# Side-chain replacements in a nanobody against an HTH domain-containing protein

The target is a helix-turn-helix (HTH) domain-containing protein from Actinomycetes, and the sequence used here may be one domain of it.

Target sequence: MARPKLLTSSQLADELGISRRSVARYVQAGILVPELYTPGGQGRFDLADSKEQLRAHSRKQRED

Starting nanobody (VHH), the binder: QVQLVESGGGVVQPGRSLRLSCAASGFTGPLLGEGWYRQAPGKQRELVAYILGISGYIRYADSVKGRFTISRDNSKNTMYLQMNSLKPEDTAVYYCARHERTGPAQYYWGQGTQVTVSS

Co-folded model of the target and the binder:
């Protein structure tokens, strides 16, 4: 059963139009979470869900 | 000393339910996120259910949507995973994960609890 294609943090940054450093900051700040971790501890991301995570963060900030 | 203690794992037949608990103690910083990952033999550790602490967004893996529910009891500082309609494919070690800022932001993992679904 095939999983959706998951992205590295660099690939996610490219797809979102932001820097790789910004992706790293979002993960460290609890704004994004990886879908999967490789044995080496590298995070992998789902693009569509990462977009929704960012939208949810933006909605929360508007309420504050 | 920070600690995450999982409980609730076991061996069950397909179609049955289990409820996992993750009790957290010793944490003093802001909660940035928490959830459950699982790892089956020969597989990578994959997200099952996760709550982002700031936004409140909840992510479920596609394979568990509609069957698993993550929840939290703030008064007990305990996170739960209700697992209904269990399938053999759900067999794995389940790890609770907590992302917290107590100085630098850090991810903490529990020791894992085995869930085995077999006939």
């Amino acid at each position: 059963m095939a999983r959706p294609k998951l992205l590295t943090s660099s690939q996610l940054a490219d797809e979102l139009g932001i820097s790789r450093r910004s992706v790293a900051r979002y993960v460290q700040a609890g704004i994004l979470v990886p879908e999967l971790y490789t044995p080496g501890g590298q995070g992998r991301f789902d693009l569509a869900d990462s977009k929704e995570q960012l939208r949810a963060h933006s909605r929360k900030q508007r309420e504050d | 000393q920070v600690q995450l203690v999982e409980s609730g794992g076991g061996v069950v037949q397909p179609g049955r339910s289990l409820r996992l608990s993750c009790a957290a103690s010793g944490f003093t910083g802001p909660l940035l996120g928490e959830g459950w990952y699982r790892q089956a033999p020969g597989k990578q550790r994959e997200l099952v259910a996760y709550i982002l602490g700031i936004s409140g967004y909840i992510r479920y893996a596609d394979s568990v949507k509609g069957r698993f529910t993550i929840s939290r009891d703030n008064s007990k500082n305990t996170m739960y995973l209700q697992m209904n309609s269990l399938k053999p494919e759900d067999t794995a070690v389940y790890y609770c994960a907590r992302h917290e800022r107590t100085g630098p932001a850090q991810y903490y993992w529990g020791q894992g609890t085995q869930v085995t679904v077999s006939s």

The site on the target runs from helical residues V27 to A29, through a loop from G30 to P34, into a strand carrying E35, L36 and Y37. Another helical stretch contributes D49, E52, Q53, A56, H57 and K60. Numbering is sequential along each chain and follows no antibody scheme.

Each round makes a replacement in the template, meaning the best design so far. All structures and outcomes here are computed predictions, and none has been checked by experiment.

## Round 1: H99M

Q: Binder H99, in CDR3, rests against target Q28 and hydrogen-bonds to its backbone. Is H99M predicted to strengthen the binder's hold on the target?

A: No, predicted binding gets weaker, and the template stays. The variant has no reliably modelled position on the target. Methionine's side chain cannot donate a hydrogen bond, so losing the backbone link is a likely cause.

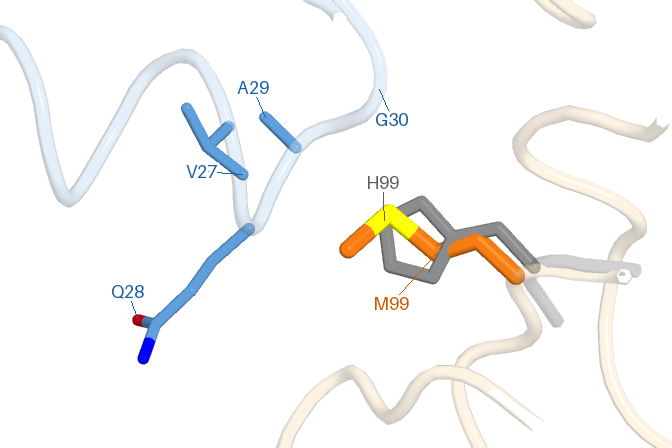
H99M beside target V27, Q28, A29 and G30, with the old side chain gray, the new one orange and target residues blue. The close-ups each come from a single predicted structure, whose polar contacts are dashed; only those that persist from model to model count as bonds in the text.

## Round 2: S55M

Q: Binder S55, in CDR2, sits against A56 on a target helix. Is S55M a predicted improvement over the template?

A: No, it is a large step backward and is dropped. The modelled complex is too uncertain to show new contacts. Serine and alanine are both small and allow a close approach, which a long methionine may obstruct.

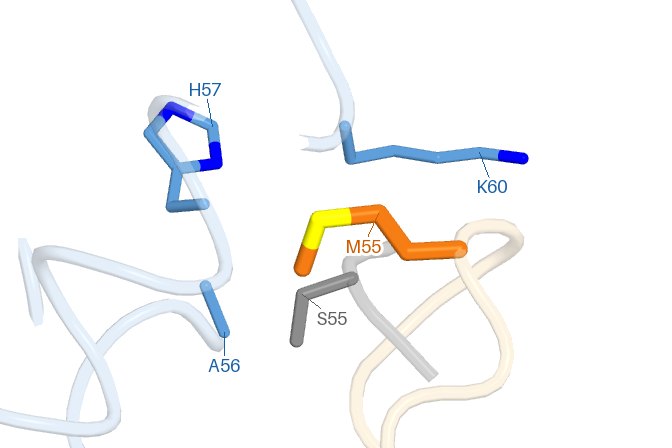
S55M with target A56, H57 and K60.

## Round 3: H99I

Q: H99I puts a branched hydrocarbon in place of the CDR3 histidine that bonds to the backbone of target Q28. Might this variant be expected to bind more poorly?

A: Yes, poorer binding is expected, so H99 remains. No dependable binding arrangement emerges. As with methionine, hydrophobic bulk seems a poor substitute for a ring that can hydrogen-bond.

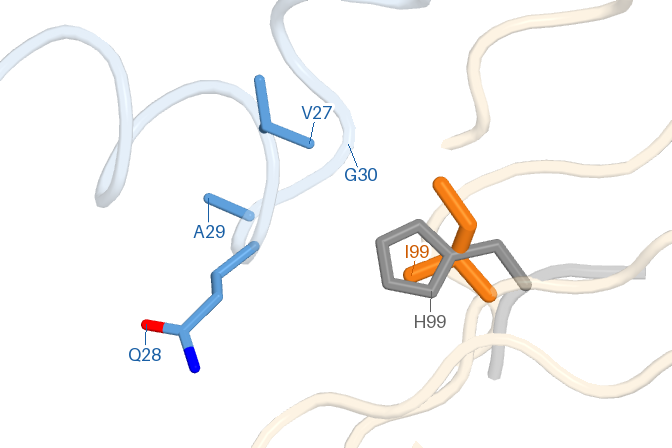
H99I near target V27, Q28, A29 and G30.

## Round 4: R59L

Q: Binder R59, in CDR2, forms salt bridges with target E35 and D49. Does R59L strengthen the modelled hold on the target?

A: No, modelled binding weakens, and the template is unchanged. Where the variant would sit is unclear. Leucine is shorter and uncharged, so it probably leaves these acidic residues without a partner.

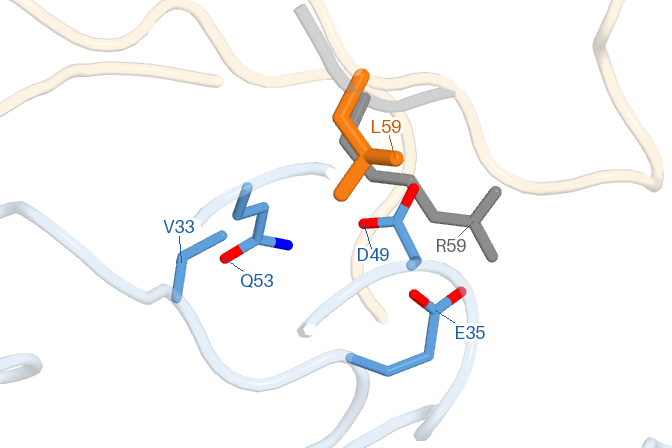
R59L laid onto the template's pose, with target V33, E35, D49 and Q53.

## Round 5: I54W

Q: Binder I54, in CDR2, only grazes target A29, H57 and K60. Does I54W improve on the template in predicted binding?

A: No, it is a step backward, and I54 stays. The variant cannot be placed with confidence. Isoleucine's faint contacts do not explain the loss, though tryptophan may simply be too bulky here.

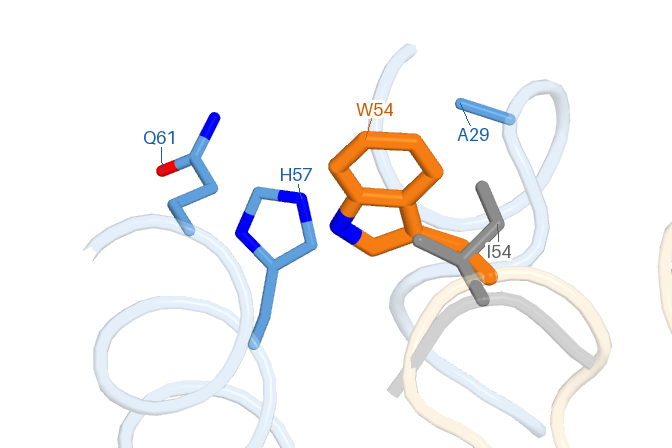
I54W with target A29, H57 and Q61.

## Round 6: L52I

Q: Binder L52, in CDR2, nestles against V33 in the target's loop and Q53 in its helix. Might L52I be expected to bind less well?

A: Yes, weaker binding is expected, and leucine is retained. Isoleucine still meets target V33 and Q53, so the contacts alone give no explanation. Its branch lies closer to the backbone, which may make the fit less comfortable.

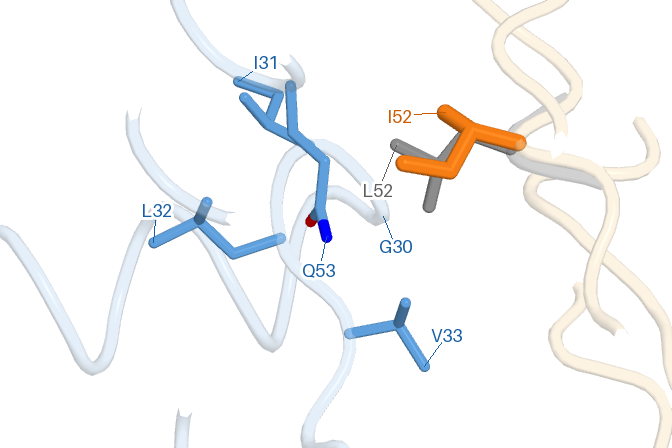
L52I among target G30, I31, L32, V33 and Q53.

## Round 7: R59H

Q: R59H exchanges the CDR2 arginine that pairs with target E35 and D49 for a polar ring. Is it predicted to tighten the binder's grip?

A: No, the predicted grip loosens, so R59 stays. The model gives no trustworthy view of the new contacts. Histidine is mostly uncharged at neutral pH and, like leucine, shorter than arginine, which suggests that this position needs charge, reach or both.

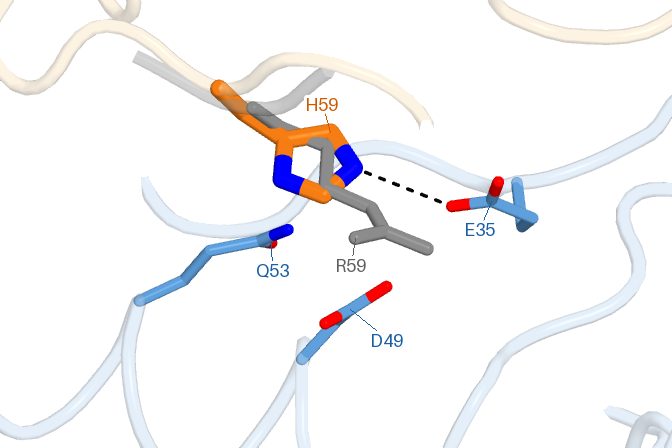
R59H with target E35, D49 and Q53.

## Round 8: H99D

Q: H99D places an acid where the CDR3 histidine touches target Q28 and bonds to its backbone. Is this a predicted improvement over the template?

A: No, it is a setback and is not kept. Binder D99 merely brushes target V27 and G30. Binder Q106 takes up the contact and backbone bond with target Q28, while binder Y57 loses its hydrogen bond to target D49. Aspartate, methionine and isoleucine all lack histidine's ring and hydrogen-bond donor, a plausible common cause.

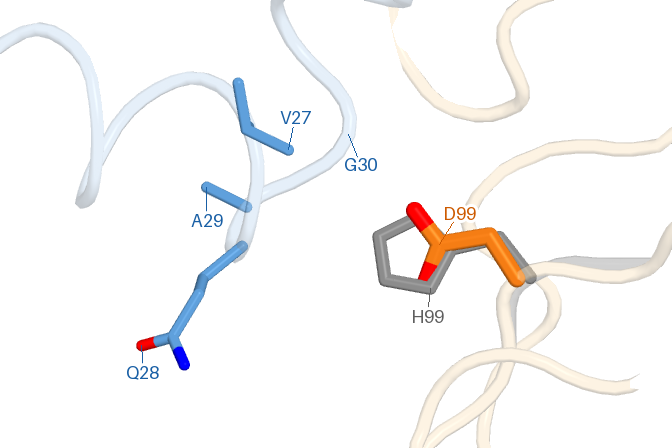
H99D beside target V27, Q28, A29 and G30.

## Round 9: L52N

Q: L52N swaps the CDR2 leucine lying against target V33 and Q53 for an amide of similar outline. Should poorer binding be expected?

A: Yes, the variant is expected to bind more poorly, and the template stands. Its placement on the target is uncertain. A polar amide is probably costly to bury beside the hydrophobic target V33.

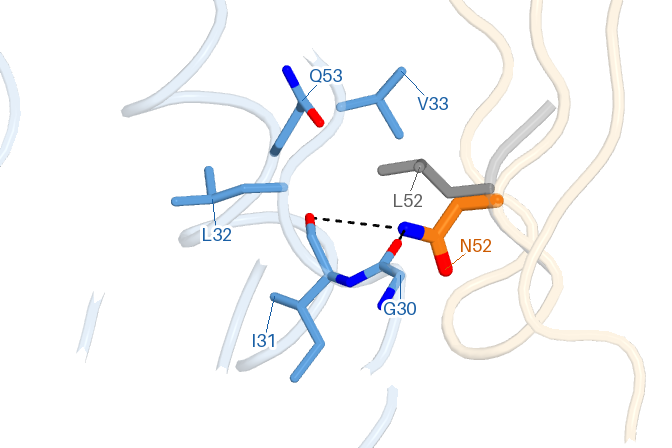
L52N with target G30, I31, L32, V33 and Q53.

## Round 10: Y57N

Q: Binder Y57, in CDR2, lies along target D49, E52, Q53 and A56 and hydrogen-bonds to that aspartate. Does Y57N strengthen the computed hold on the target?

A: No, computed binding gets far weaker, so Y57 remains. No convincing complex is predicted. Asparagine can form hydrogen bonds, but it is probably much too small to cover the helix face as the aromatic ring does.

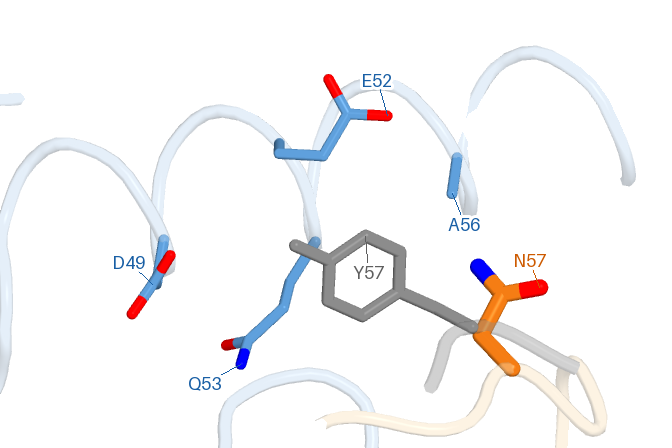
Y57N facing target D49, E52, Q53 and A56.

## Round 11: A105G

Q: Binder A105, in CDR3, leans on target Q28. Is A105G an improvement over the template in predicted binding?

A: Yes, it is an improvement, and A105G enters the template. Glycine hardly reaches target Q28, so added contact is not the explanation. Removing the methyl group may ease crowding or let CDR3 adopt a more favorable shape.

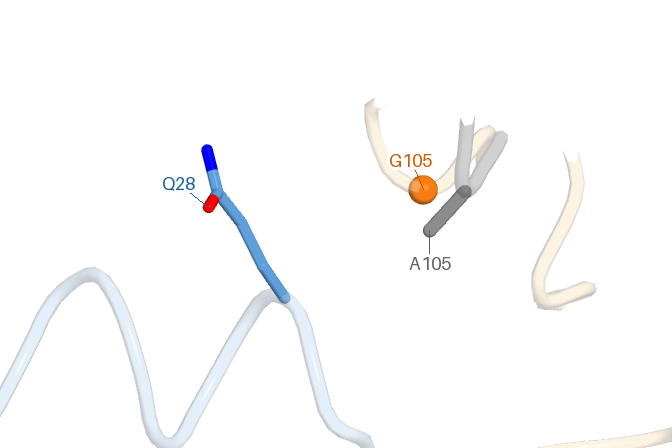
A105G beside target Q28.

## Round 12: P104G

Q: In the template now carrying A105G, the neighboring CDR3 residue P104 has only glancing contact with target Q28. Might P104G be expected to bind more poorly?

A: No, predicted binding is similar, and the template keeps P104. Glycine makes the same marginal contact. Proline's rigid ring apparently matters little at this edge of the interface.

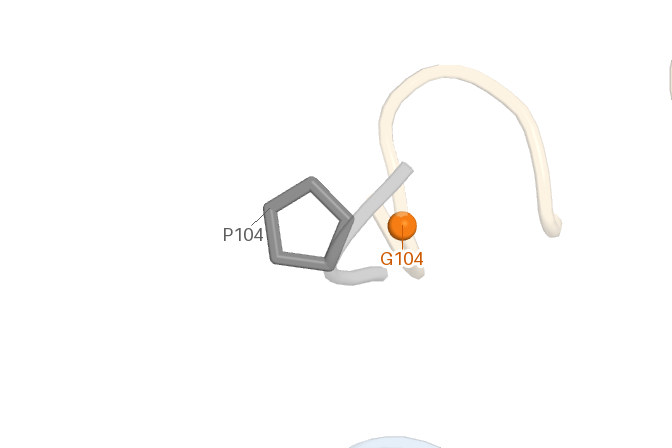
P104G, with no target residue close enough to be drawn.

## Round 13: L52F

Q: L52F sets an aromatic ring where the CDR2 leucine meets target V33 and Q53. Is it predicted to strengthen binding?

A: No, predicted binding gets weaker, and L52 stays. Phenylalanine keeps those partners and also reaches target I31 and L32. Wider contact need not mean a better fit, and the ring may crowd the target's loop.

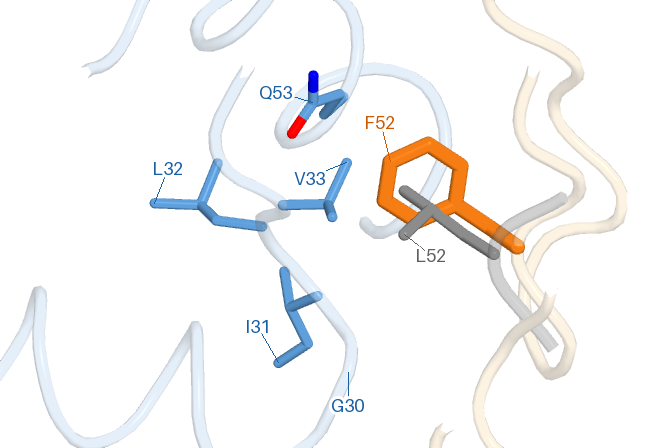
L52F among target G30, I31, L32, V33 and Q53.

## Round 14: L52I with A105G present

Q: Binder L52 still contacts target V33 and Q53 in the current template. Is L52I a predicted improvement in this setting?

A: No, it is again a step backward and is set aside. This time isoleucine keeps target Q53 but loses its packing with V33. Together with the asparagine and phenylalanine results, this suggests that leucine's shape matters as well as its hydrophobicity.

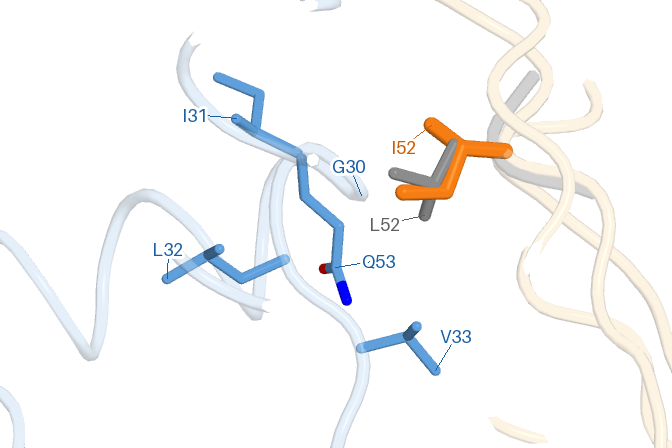
L52I with target G30, I31, L32, V33 and Q53.

## Round 15: S55R

Q: S55R brings a long, positive side chain to the CDR2 position where serine touches target A56. Might this variant be expected to bind more poorly?

A: Yes, far poorer binding is expected, so the template is unchanged. The variant finds no well-defined position on the target. Charged arginine and nonpolar methionine fare alike, which points to size as the likely problem.

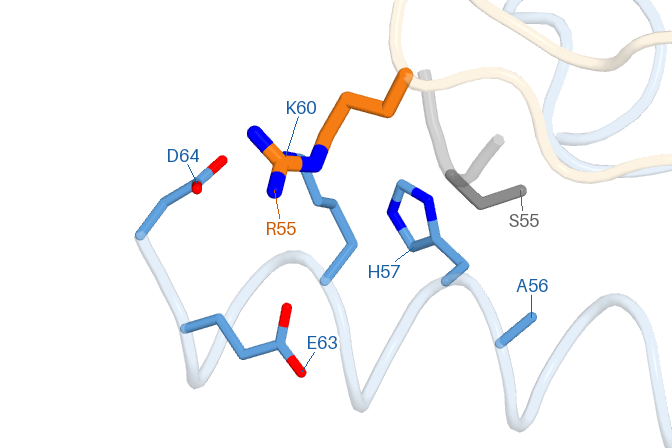
S55R laid onto the template's pose, with target A56, H57, K60, E63 and D64.

## Round 16: S55N

Q: S55N replaces the same serine, next to target A56, with a modestly larger polar residue. Does it strengthen the predicted hold?

A: No, predicted binding gets much weaker, and S55 remains. Asparagine contacts target K60 instead of A56. Binder L52 gains contact with target I31, and binder R59 presses against target E35 and bonds to the backbone of target V33, which binder L47 no longer rests on. These shifts suggest that even a little extra bulk unsettles the surrounding interface.

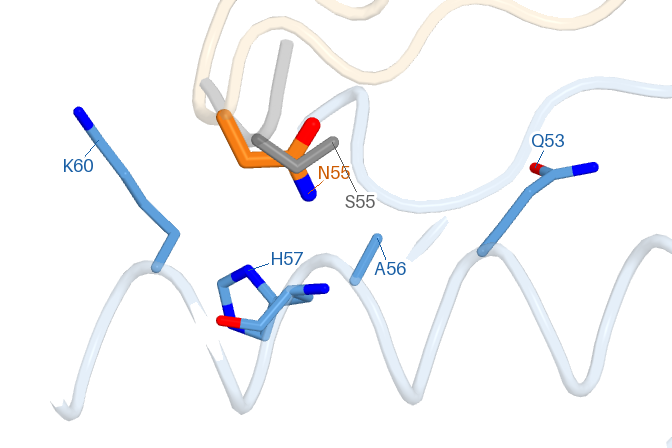
S55N near target Q53, A56, H57 and K60.

## Round 17: Y107Q

Q: Binder Y107, in CDR3, rests on target V27. Is Y107Q an improvement over the template in modelled binding?

A: Yes, it is a large improvement, and Y107Q joins A105G in the template. Glutamine lies against target Y37 and hydrogen-bonds to it. Binder H99 gains a bond to the backbone of target V27, although binder L47 loses contact with target V33. The slimmer side chain probably helps both through its own polar link and by leaving H99 room to settle.

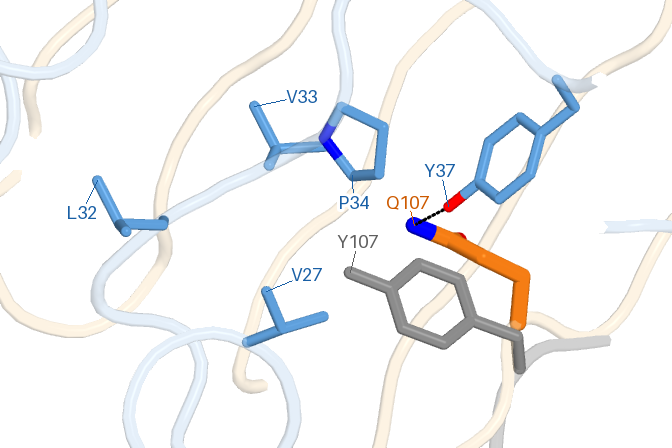
Y107Q with target V27, L32, V33, P34 and Y37.

## Round 18: G53I

Q: Binder G53, in CDR2, makes no consistent contact with the target. Might G53I be expected to bind more poorly than the template?

A: No, it is predicted to bind better, and G53I is kept. Isoleucine has no lasting target contact either, but nearby binder S55 now touches target H57. The benefit is probably indirect, with isoleucine restricting a flexible backbone and steadying CDR2 against the helix.

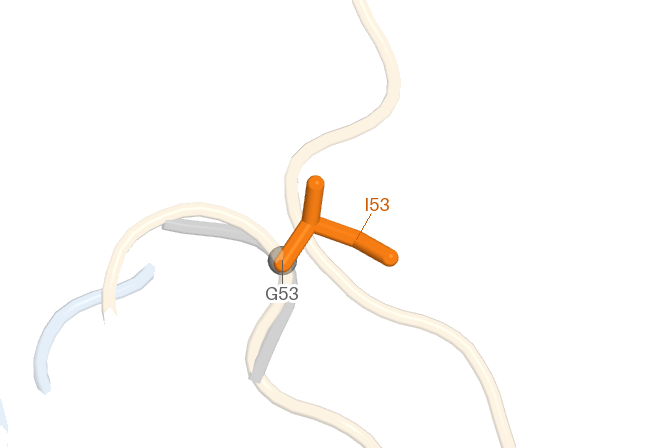
G53I, with no target residue near enough to be shown.

## The best design

The best design in the series carries G53I, A105G and Y107Q. It ranks far above the starting nanobody in predicted binding, and its interface is modelled with confidence.

Final sequence: QVQLVESGGGVVQPGRSLRLSCAASGFTGPLLGEGWYRQAPGKQRELVAYILIISGYIRYADSVKGRFTISRDNSKNTMYLQMNSLKPEDTAVYYCARHERTGPGQQYWGQGTQVTVSS

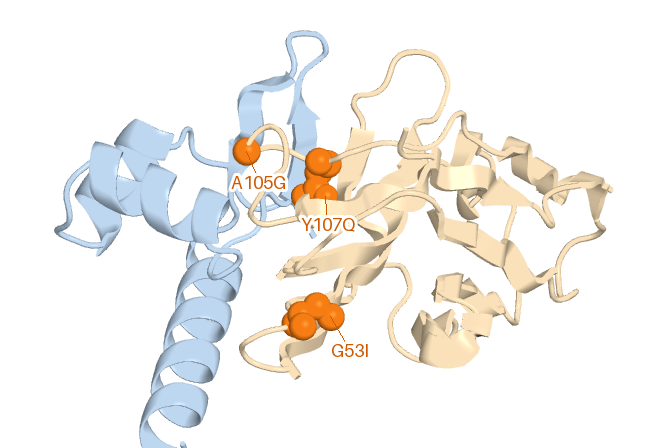
The whole final complex, with the target pale blue, the binder pale orange and the side chains that differ from the start as orange spheres.

## What this target wants from a binder

Along the target's helix from D49 to H57, the predictions favor a closely fitted CDR2. Binder position 55 calls for a small serine against target A56 and H57, and position 57 for a broad tyrosine over target E52, Q53 and A56. The tyrosine's hydrogen bond to target D49 is absent from the final model, so the ring may be what matters most. Leucine at binder position 52 suits target V33 and Q53, and arginine at 59 pairs with target E35 and D49. Isoleucine is preferred to glycine at binder position 53, perhaps as support for the loop.

In CDR3, the predictions favor well-placed hydrogen bonds: histidine at 99 for the backbone of target V27 and Q28, and glutamine at 107 for target Y37. Glycine is preferred to alanine at binder position 105, while 104 accepts proline or glycine.

The framework also carries part of the modelled interface, though no round varies it. Binder R45 and L47 pair backbone to backbone with target Y37 and E35, binder Q44 meets target L36 and P39, and binder Y37 and W109 lie against the target's Y37.

Above all, the predictions argue against enlarging binder S55 or trading the ring of binder Y57 for a small amide. They also disfavor removing the binder's positive charge at 59, replacing its histidine at 99, changing the shape or polarity of its leucine at 52, and putting tryptophan at 54.